Nanobody variants against a Desulfovibrio HNH endonuclease

Target, the HNH endonuclease: MTIDDLTIGMEINNDTLCEIFGCSSQGGMRRSKRTNTLVLVSNRVVSTYSDDWDGDTLLYTGMGQKGDQSLTFAQNKTLAESNSNGVTVHLFEVHQRKVYTYCGVVKLVKEPYPSVQEDATGEKRKVYIFPVRPIAS

Starting nanobody, numbered sequentially: ELQLVESGGGLVQAGGSLTVSCAASGFSVRYGYMGWSRQAPGKERELVAYITFAGITYYEDTVKGRFTISRDNAKNTLYLQMNSLKPEDTAMYYCARISFTPGGKDYWGQGTQVTVSG

Predicted starting complex, target first:
């Protein structure tokens, strides 16, 4: 199964996701150089990040579980530059444990911006919010 | 401005069926989490069903198997098909755009009354 076999609404497990994209099995942002992609996982069951929809735009919280996040760190940089770095960004949502639902390709539509959120221990820190929008089909 | 307008409520006999509709304007029903809540007299509003961007549906346990949420993206309309209706389903039914984030903003329509007799 390849990326071209995915359709919006398709449900797959984590192992299948990793095989398709050639990415890590962990984390909310998963880079793959093999497929030249970035996978965003919005997990509503077991996540320390608060992602939500604002109109047609998903406000995706950057990576970094403790301390202030950085736009130049790892996949935060990849996503921040995704309109110009050639990396295709794919979205999955998780509403039931171990079930990853494909949501299609997304684009960053506004500059990432800082916000304040608590980490798992209740400590406030700066996060970055990445406004991404599904490509209309 | 954002608007959600429900319609299709009415009186129905127990065991019967009814479809309620929600016309949205100012945003697309395709994105985010669209759903239905209900409120019976003297009770708190409860989430009945919602549908995700990808089209995956979720139901409250007491309506599972009897109710079906769906949407028509071209008409920007959300539906709730209610089958095998029971008197305890009697409530005001509200179309909603739901936020699951603490401090997030939910949007509600004015509601449509569903009354199940017998």
């Amino acid at each position: 199964m390849t990326i071209d076999d995915l359709t919006i609404g398709m449900e797959i497990n984590n192992d299948t996701l990793c095989e398709i994209f050639g990415c890590s099995s962990q984390g909310g942002m998963r880079r793959s150089k093999r497929t030249n992609t970035l996978v965003l996982v919005s997990n509503r069951v077991v996540s320390t990040y608060s992602d939500d929809w604002d109109g047609d735009t998903l406000l995706y919280t950057g990576m970094g579980q403790k301390g202030d996040q950085s736009l130049t760190f790892a996949q935060n940089k990849t996503l921040a530059e995704s309109n110009s770095n050639g990396v295709t960004v794919h979205l999955f949502e998780v509403h039931q444990r171990k079930v990853y639902t494909y949501c299609g390709v997304v684009k960053l539509v506004k500059e990432p911006y800082p916000s304040v959120q608590e980490d798992a221990t209740g400590e406030k820190r700066k996060v970055y919010i990445f406004p991404v929008r599904p490509i209309a089909s | 401005e954002l608007q959600l307008v429900e319609s299709g409520g009415g009186l129905v006999q127990a065991g019967g069926s009814l479809t309620v509709s929600c016309a949205a304007s100012g945003f697309s029903v395709r994105y985010g989490y669209m759903g239905w809540s209900r409120q019976a007299p003297g009770k708190e509003r409860e989430l009945v069903a919602y549908i995700t961007f990808a089209g995956i549906t979720y139901y409250e346990d007491t309506v599972k198997g009897r109710f079906t949420i769906s949407r028509d993206n071209a008409k920007n309309t959300l539906y709730l098909q209610m089958n095998s209706l029971k008197p305890e389903d009697t409530a005001m039914y509200y179309c909603a755009r739901i936020s699951f984030t603490p401090g997030g903003k939910d949007y509600w329509g004015q509601g449509t009354q569903v009354t199940v007799s017998g």

All structures and effects on binding described here are computed predictions, not laboratory measurements.

Problem: The first step pairs Y33M with F100W. Binder Tyr33, in CDR1, rests against target Trp53, Glu93 and His95 and hydrogen-bonds to Glu93. Binder Phe100, in CDR3, grazes target Arg44. Is the pair expected to enhance or reduce affinity?

Solution: It is expected to reduce it, so the start remains the parent, the design on which changes are made. No reliable pose emerges, and neither change can be blamed alone.

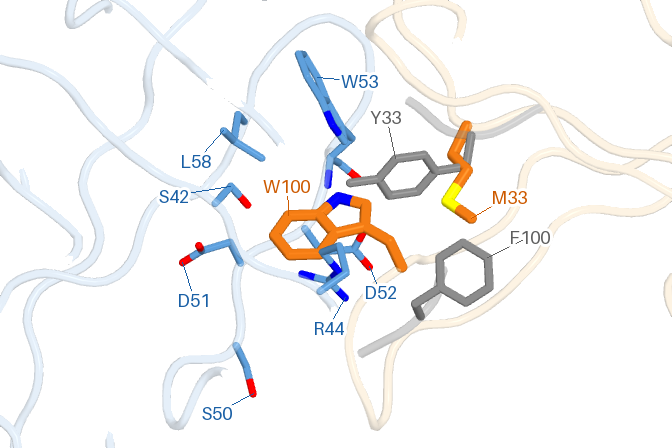
Y33M and F100W are overlaid on the parent's pose near target Arg44 and Trp53, with old side chains gray, new ones orange and target residues blue. Dashes in these pictures mark polar contacts in a single prediction; the description keeps to bonds found in a majority of the models.

Problem: Binder Ala54, in CDR2, lightly touches target Ile8, Gly9, Thr101, Tyr102 and Cys103. In which direction does A54N push predicted binding?

Solution: Sharply downward. The variant's placement is uncertain, but a larger, polar amide probably fits poorly where a methyl group already has neighbours.

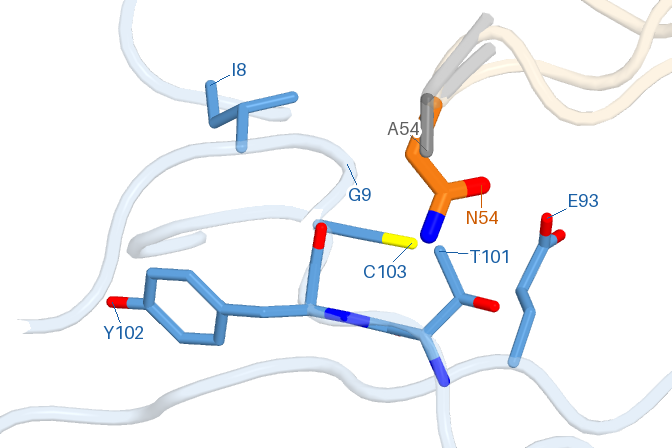
A54N is overlaid on the parent's pose near target Ile8, Thr101 and Cys103.

Problem: Binder Gly32, in CDR1, just brushes target Trp53. Would you call G32R a gain or a loss for binding?

Solution: Seemingly a large loss, as modelled. There is no dependable pose to inspect. The loop may need glycine's flexibility or lack room for arginine.

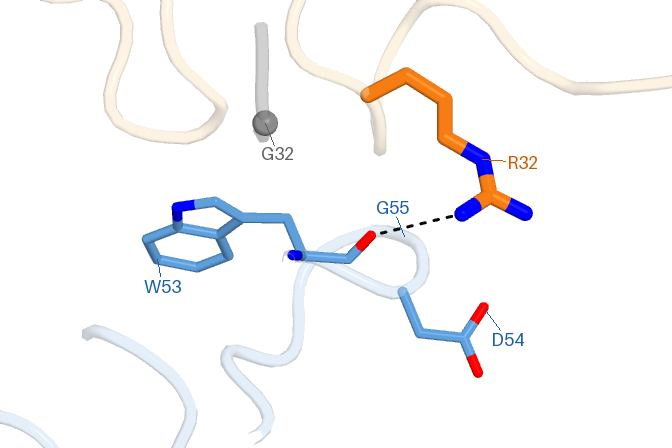
G32R is shown with target Trp53, Asp54 and Gly55.

Problem: Binder Ile56, in CDR2, lies against target Glu11 and Thr101. The binder's own Thr101, in CDR3, contacts target Ser50 and Asp52 and hydrogen-bonds to the Asp51 backbone. Are I56V and T101K together expected to be affinity-enhancing or affinity-reducing?

Solution: Expected to be enhancing, and both enter the parent. Val56 keeps only target Thr101, while Lys101 lies against target Asp52 without the backbone bond. A positive charge may suit this acidic stretch, although no salt bridge appears and neither change is isolated.

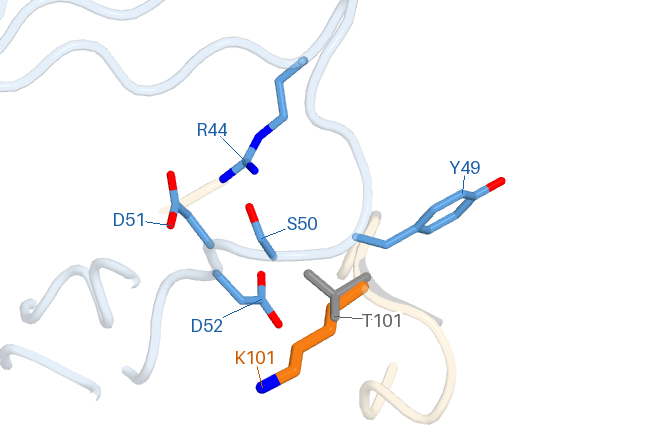
T101K is shown with target Ser50, Asp51 and Asp52.

Problem: Binder Tyr33 now hydrogen-bonds to target Trp53 and Glu93, packing against both and His95. In which direction does Y33S push modelled binding?

Solution: Downward. Serine scarcely reaches target His95, and binder Tyr50 also loses its hold on that histidine. In this parent, the ring at 33 may help steady its neighbour.

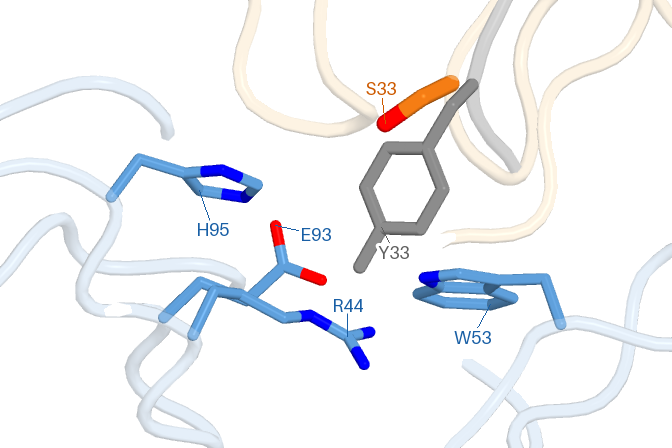
Y33S is shown with target Trp53, Glu93 and His95.

Problem: Binder Tyr50, in CDR2, leans on target His95 and hydrogen-bonds to it. Is Y50L a gain or a loss, in your view?

Solution: Seemingly a heavy loss of predicted binding, with no trustworthy pose. Leucine has neither an aromatic ring nor a hydroxyl to offer the histidine, which may be why.

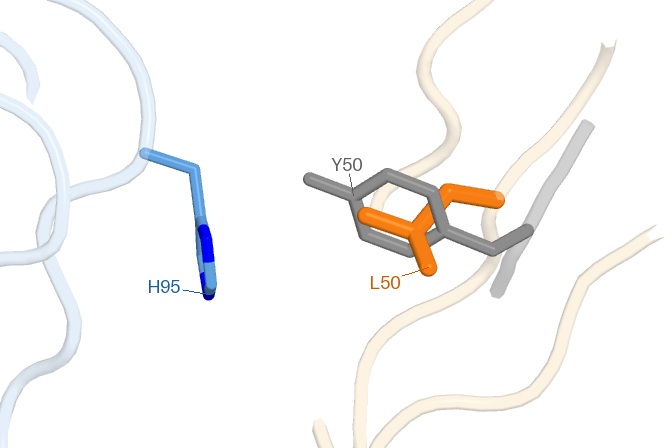
Y50L is shown with target His95.

Problem: Binder Thr52, in CDR2, also sits against target His95. Is T52I expected to enhance or reduce affinity?

Solution: It is expected to enhance it greatly, and it joins the parent. Ile52 contacts target Thr101 as well as His95. Nearby, binder Val56 gains target Gly9, and binder Tyr58 gains target Gln96. Isoleucine keeps threonine's branching but replaces its hydroxyl with an ethyl group, which likely fills this space better and seats CDR2 more snugly.

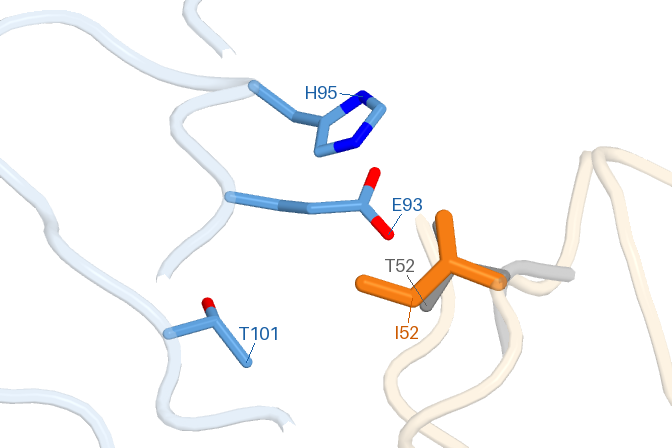
T52I is shown with target Glu93, His95 and Thr101.

Problem: Binder Asp106, in CDR3, makes no lasting contact with the target. Which way does D106T push predicted binding?

Solution: Upward, and it is carried forward. Thr106 has no lasting contact either, yet binder Tyr33 gains a hydrogen bond to target Tyr49, binder Phe100 settles against that tyrosine, and binder Arg97 against target Trp53. The effect looks indirect, perhaps through loop shape or less negative charge near an acidic surface.

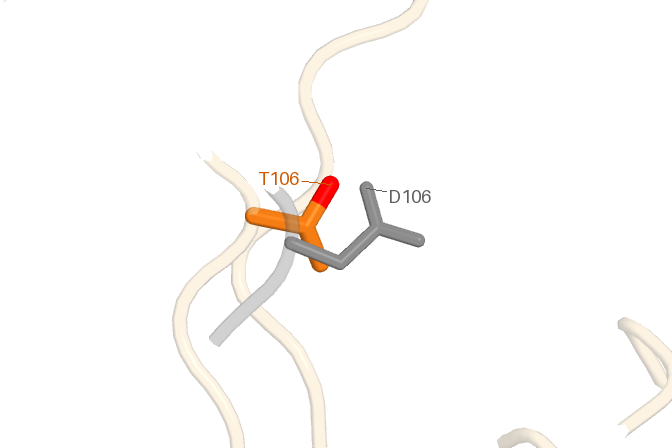
D106T is shown with no target residue close enough to draw.

Problem: Binder Tyr50 still holds target His95 by packing and a hydrogen bond. Would you judge Y50H a gain or a loss?

Solution: Seemingly a large loss of computed affinity. His50 keeps the bond but not the packing. Binder Phe100 gains target His95, while binder Arg97 stops packing against target Trp53. A hydrogen bond alone appears insufficient at position 50.

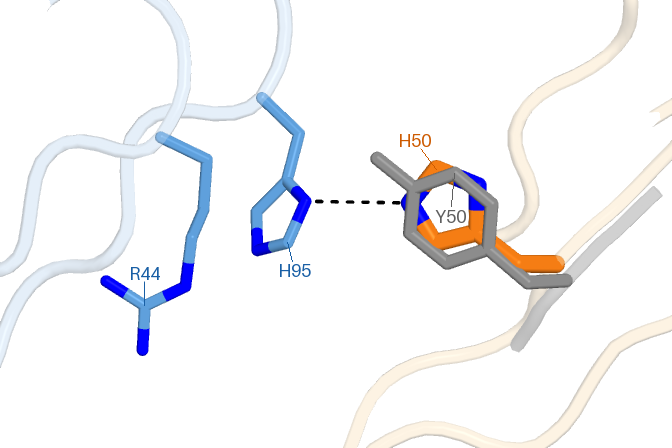
Y50H is shown with target Arg44 and His95.

Problem: Binder Gly104, in CDR3, skims target Asp52. Is G104K expected to be affinity-enhancing or affinity-reducing?

Solution: Expected to be reducing. Lysine also only skims the aspartate, forming no salt bridge, and the contacts gained with D106T disappear. Glycine may permit a loop shape that lysine disturbs.

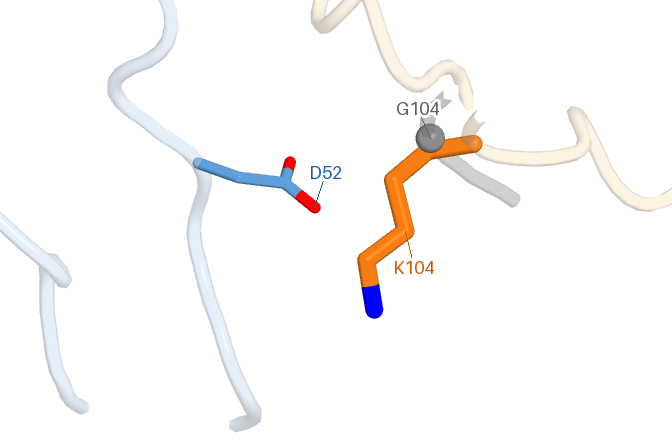
G104K is shown with target Asp52.

Problem: Binder Tyr33 hydrogen-bonds to target Tyr49, Trp53 and Glu93, while binder Tyr50 holds target His95. In which direction do Y33T and Y50F together push predicted binding?

Solution: Steeply downward. Thr33 merely grazes His95, and Phe50 keeps the packing but cannot make the hydrogen bond. Contacts also shift elsewhere in all three loops. The lost ring at 33 and the lost hydroxyl at 50 could each contribute.

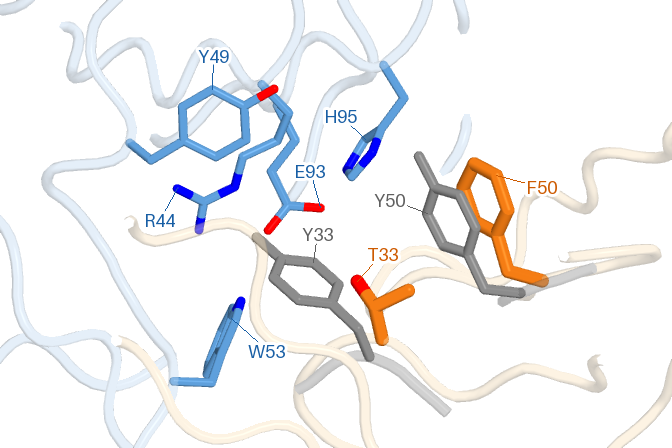
Y33T and Y50F are shown with target Tyr49, Trp53, Glu93 and His95.

Problem: Binder Phe53, in CDR2, nestles against target Trp53, Cys103 and Pro134, and binder Tyr33 has the bonds just described. Is Y33S with F53Y a gain or a loss, in your view?

Solution: Seemingly neither; predicted binding is a wash, and the parent stays. Tyr53 preserves phenylalanine's contacts. Ser33 gives up the hydrogen bonds, but binder Phe100 gains target His95, possibly compensating.

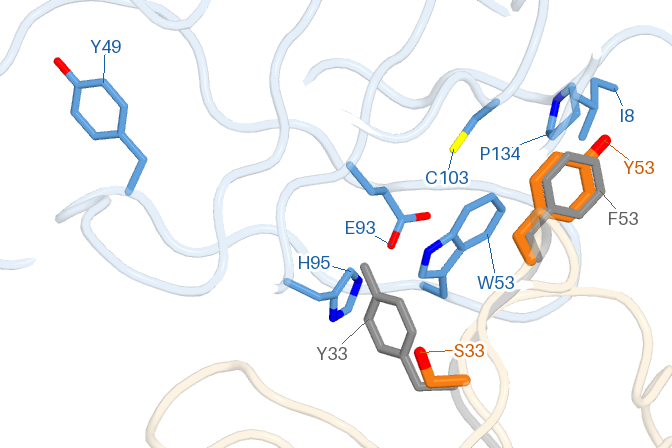
Y33S and F53Y are shown with target Trp53, His95, Cys103 and Pro134.

Problem: Binder Val56 contacts target Gly9 and Thr101, and binder Phe100 lies against target Arg44 and Tyr49. Are V56T and F100W expected to enhance or reduce affinity?

Solution: They are expected to reduce it. Thr56 makes only glancing contact, and Trp100 keeps Arg44 but loses Tyr49. Binder Tyr33 also loses its bond to Tyr49. Polarity at 56, bulk at 100 or both may be responsible.

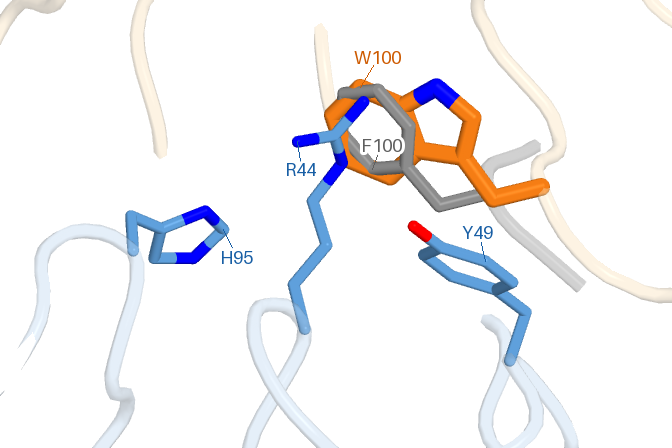
F100W is shown with target Arg44, Tyr49 and His95.

Problem: Binder Phe53 covers target Trp53, Cys103 and Pro134. In which direction does F53Y alone push modelled binding?

Solution: Nowhere; it stays about level, and the change is not kept. Tyrosine touches the same residues, suggesting that the ring does the work on this nonpolar patch and the hydroxyl is simply tolerated.

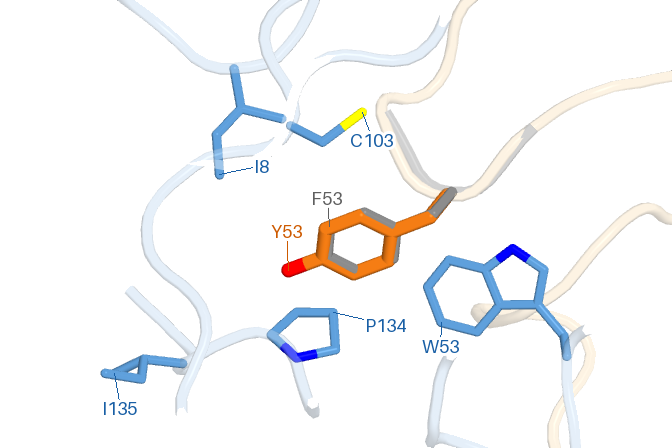
F53Y is shown with target Trp53, Cys103 and Pro134.

Problem: In a parent now carrying T52I and D106T, binder Tyr33 engages target Tyr49, Trp53, Glu93 and His95. Would you call Y33S alone a gain or a loss here?

Solution: Seemingly a wash for predicted binding, so Tyr33 stays. Serine hardly touches the target, and binder Val56 loses target Thr101. This time, however, binder Tyr50 keeps target His95 and binder Phe100 joins it. That support may explain why a change that hurt the earlier parent is tolerated in this one.

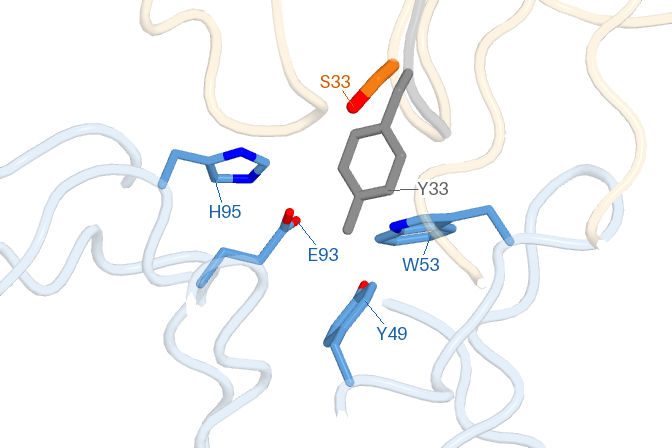
Y33S is shown with target Tyr49, Trp53, Glu93 and His95.

Problem: Binder Tyr31, in CDR1, rests on target Trp53 and Asp56. Is Y31H expected to be affinity-enhancing or affinity-reducing?

Solution: Expected to be reducing. His31 contacts target Gly55 and Asp56 but leaves Trp53, and binder Phe53 loses target Cys103. The smaller ring probably cannot reach the tryptophan as well.

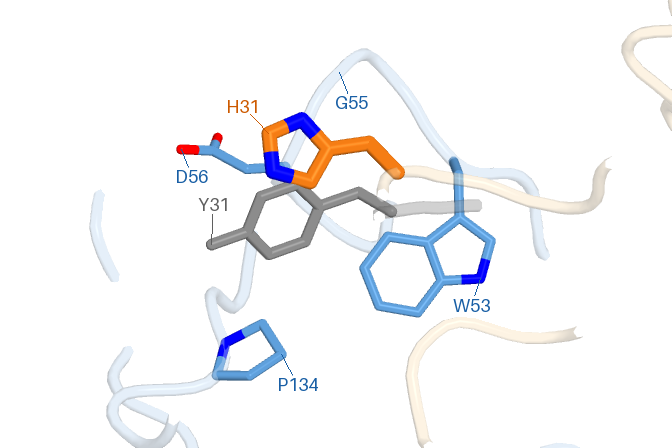
Y31H is shown with target Trp53, Gly55 and Asp56.

Problem: With binder Tyr31 again on target Trp53 and Asp56, which way does Y31L push predicted binding?

Solution: Far downward. Leucine likewise trades target Trp53 for Gly55, and binder Arg97 loses its packing against the tryptophan. Histidine's milder penalty suggests that a flat aromatic face matters more here than hydrophobicity alone.

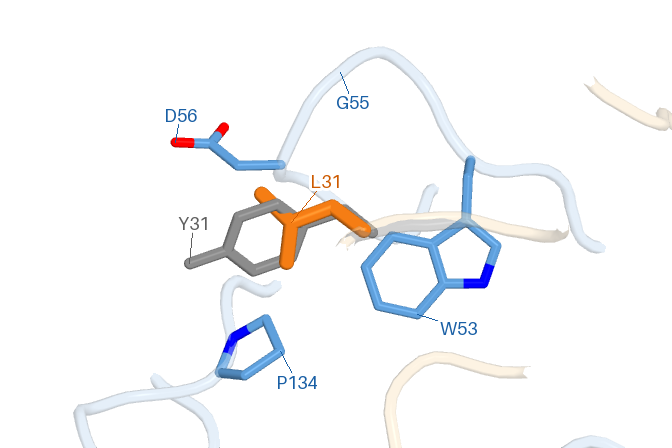
Y31L is shown with target Trp53, Gly55 and Asp56.

Problem: This step combines Y50E and K101T. Binder Tyr50 holds target His95, and binder Lys101 lies along target Ser50 and Asp52. Is the pair a gain or a loss, in your view?

Solution: Seemingly a large loss of modelled binding. Glu50 leaves His95 for a salt bridge with target Arg44. Binder Thr101 keeps lysine's contacts and adds a hydrogen bond to target Asp52, while binder Tyr33 loses its bonds to target Tyr49 and Trp53. Given the other replacements at 50, losing tyrosine is the likelier cause, though this step does not isolate it.

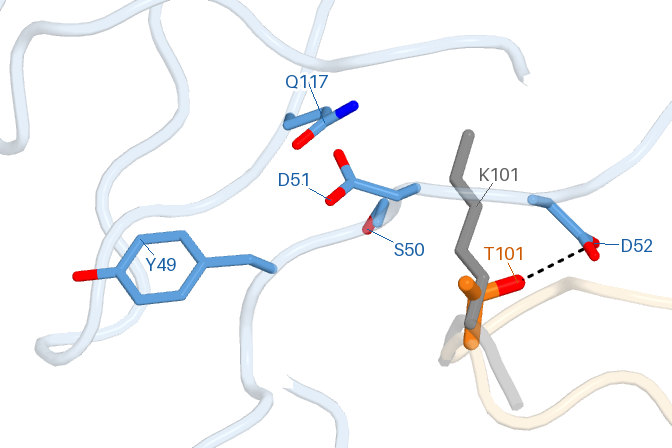
K101T is shown with target Ser50, Asp51 and Asp52.

The best design carries T52I, I56V, T101K and D106T, has a confidently modelled interface, and is predicted to bind far better than the start.

Its sequence: ELQLVESGGGLVQAGGSLTVSCAASGFSVRYGYMGWSRQAPGKERELVAYIIFAGVTYYEDTVKGRFTISRDNAKNTLYLQMNSLKPEDTAMYYCARISFKPGGKTYWGQGTQVTVSG

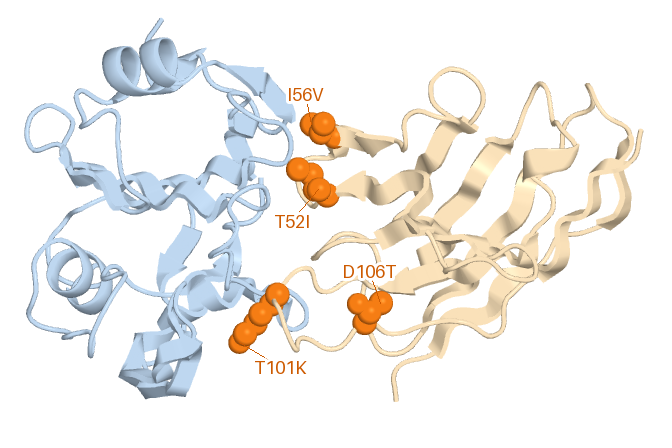
The whole final complex shows the target in pale blue, the binder in pale orange and the side chains that differ from the start as orange spheres.

The predictions favor a binder that grips target Trp53 and His95. Around Trp53, they prefer tyrosine at binder position 31 and accept phenylalanine or tyrosine at 53. Around His95, they favor isoleucine at binder position 52 and tyrosine at 50, which supplies both packing and a hydrogen bond. Binder Tyr33 spans the two sites, although serine is tolerated in the best design. Binder Val56 and Lys101 are favored as a pair, and threonine is preferred to aspartate at 106, outside the contact surface.

The predictions argue against smaller side chains at binder positions 31 and 50, and against crowding the binder's small residues with arginine at Gly32, asparagine at Ala54 or lysine at Gly104. Tryptophan at 100 is also doubtful, though it appears only alongside other changes.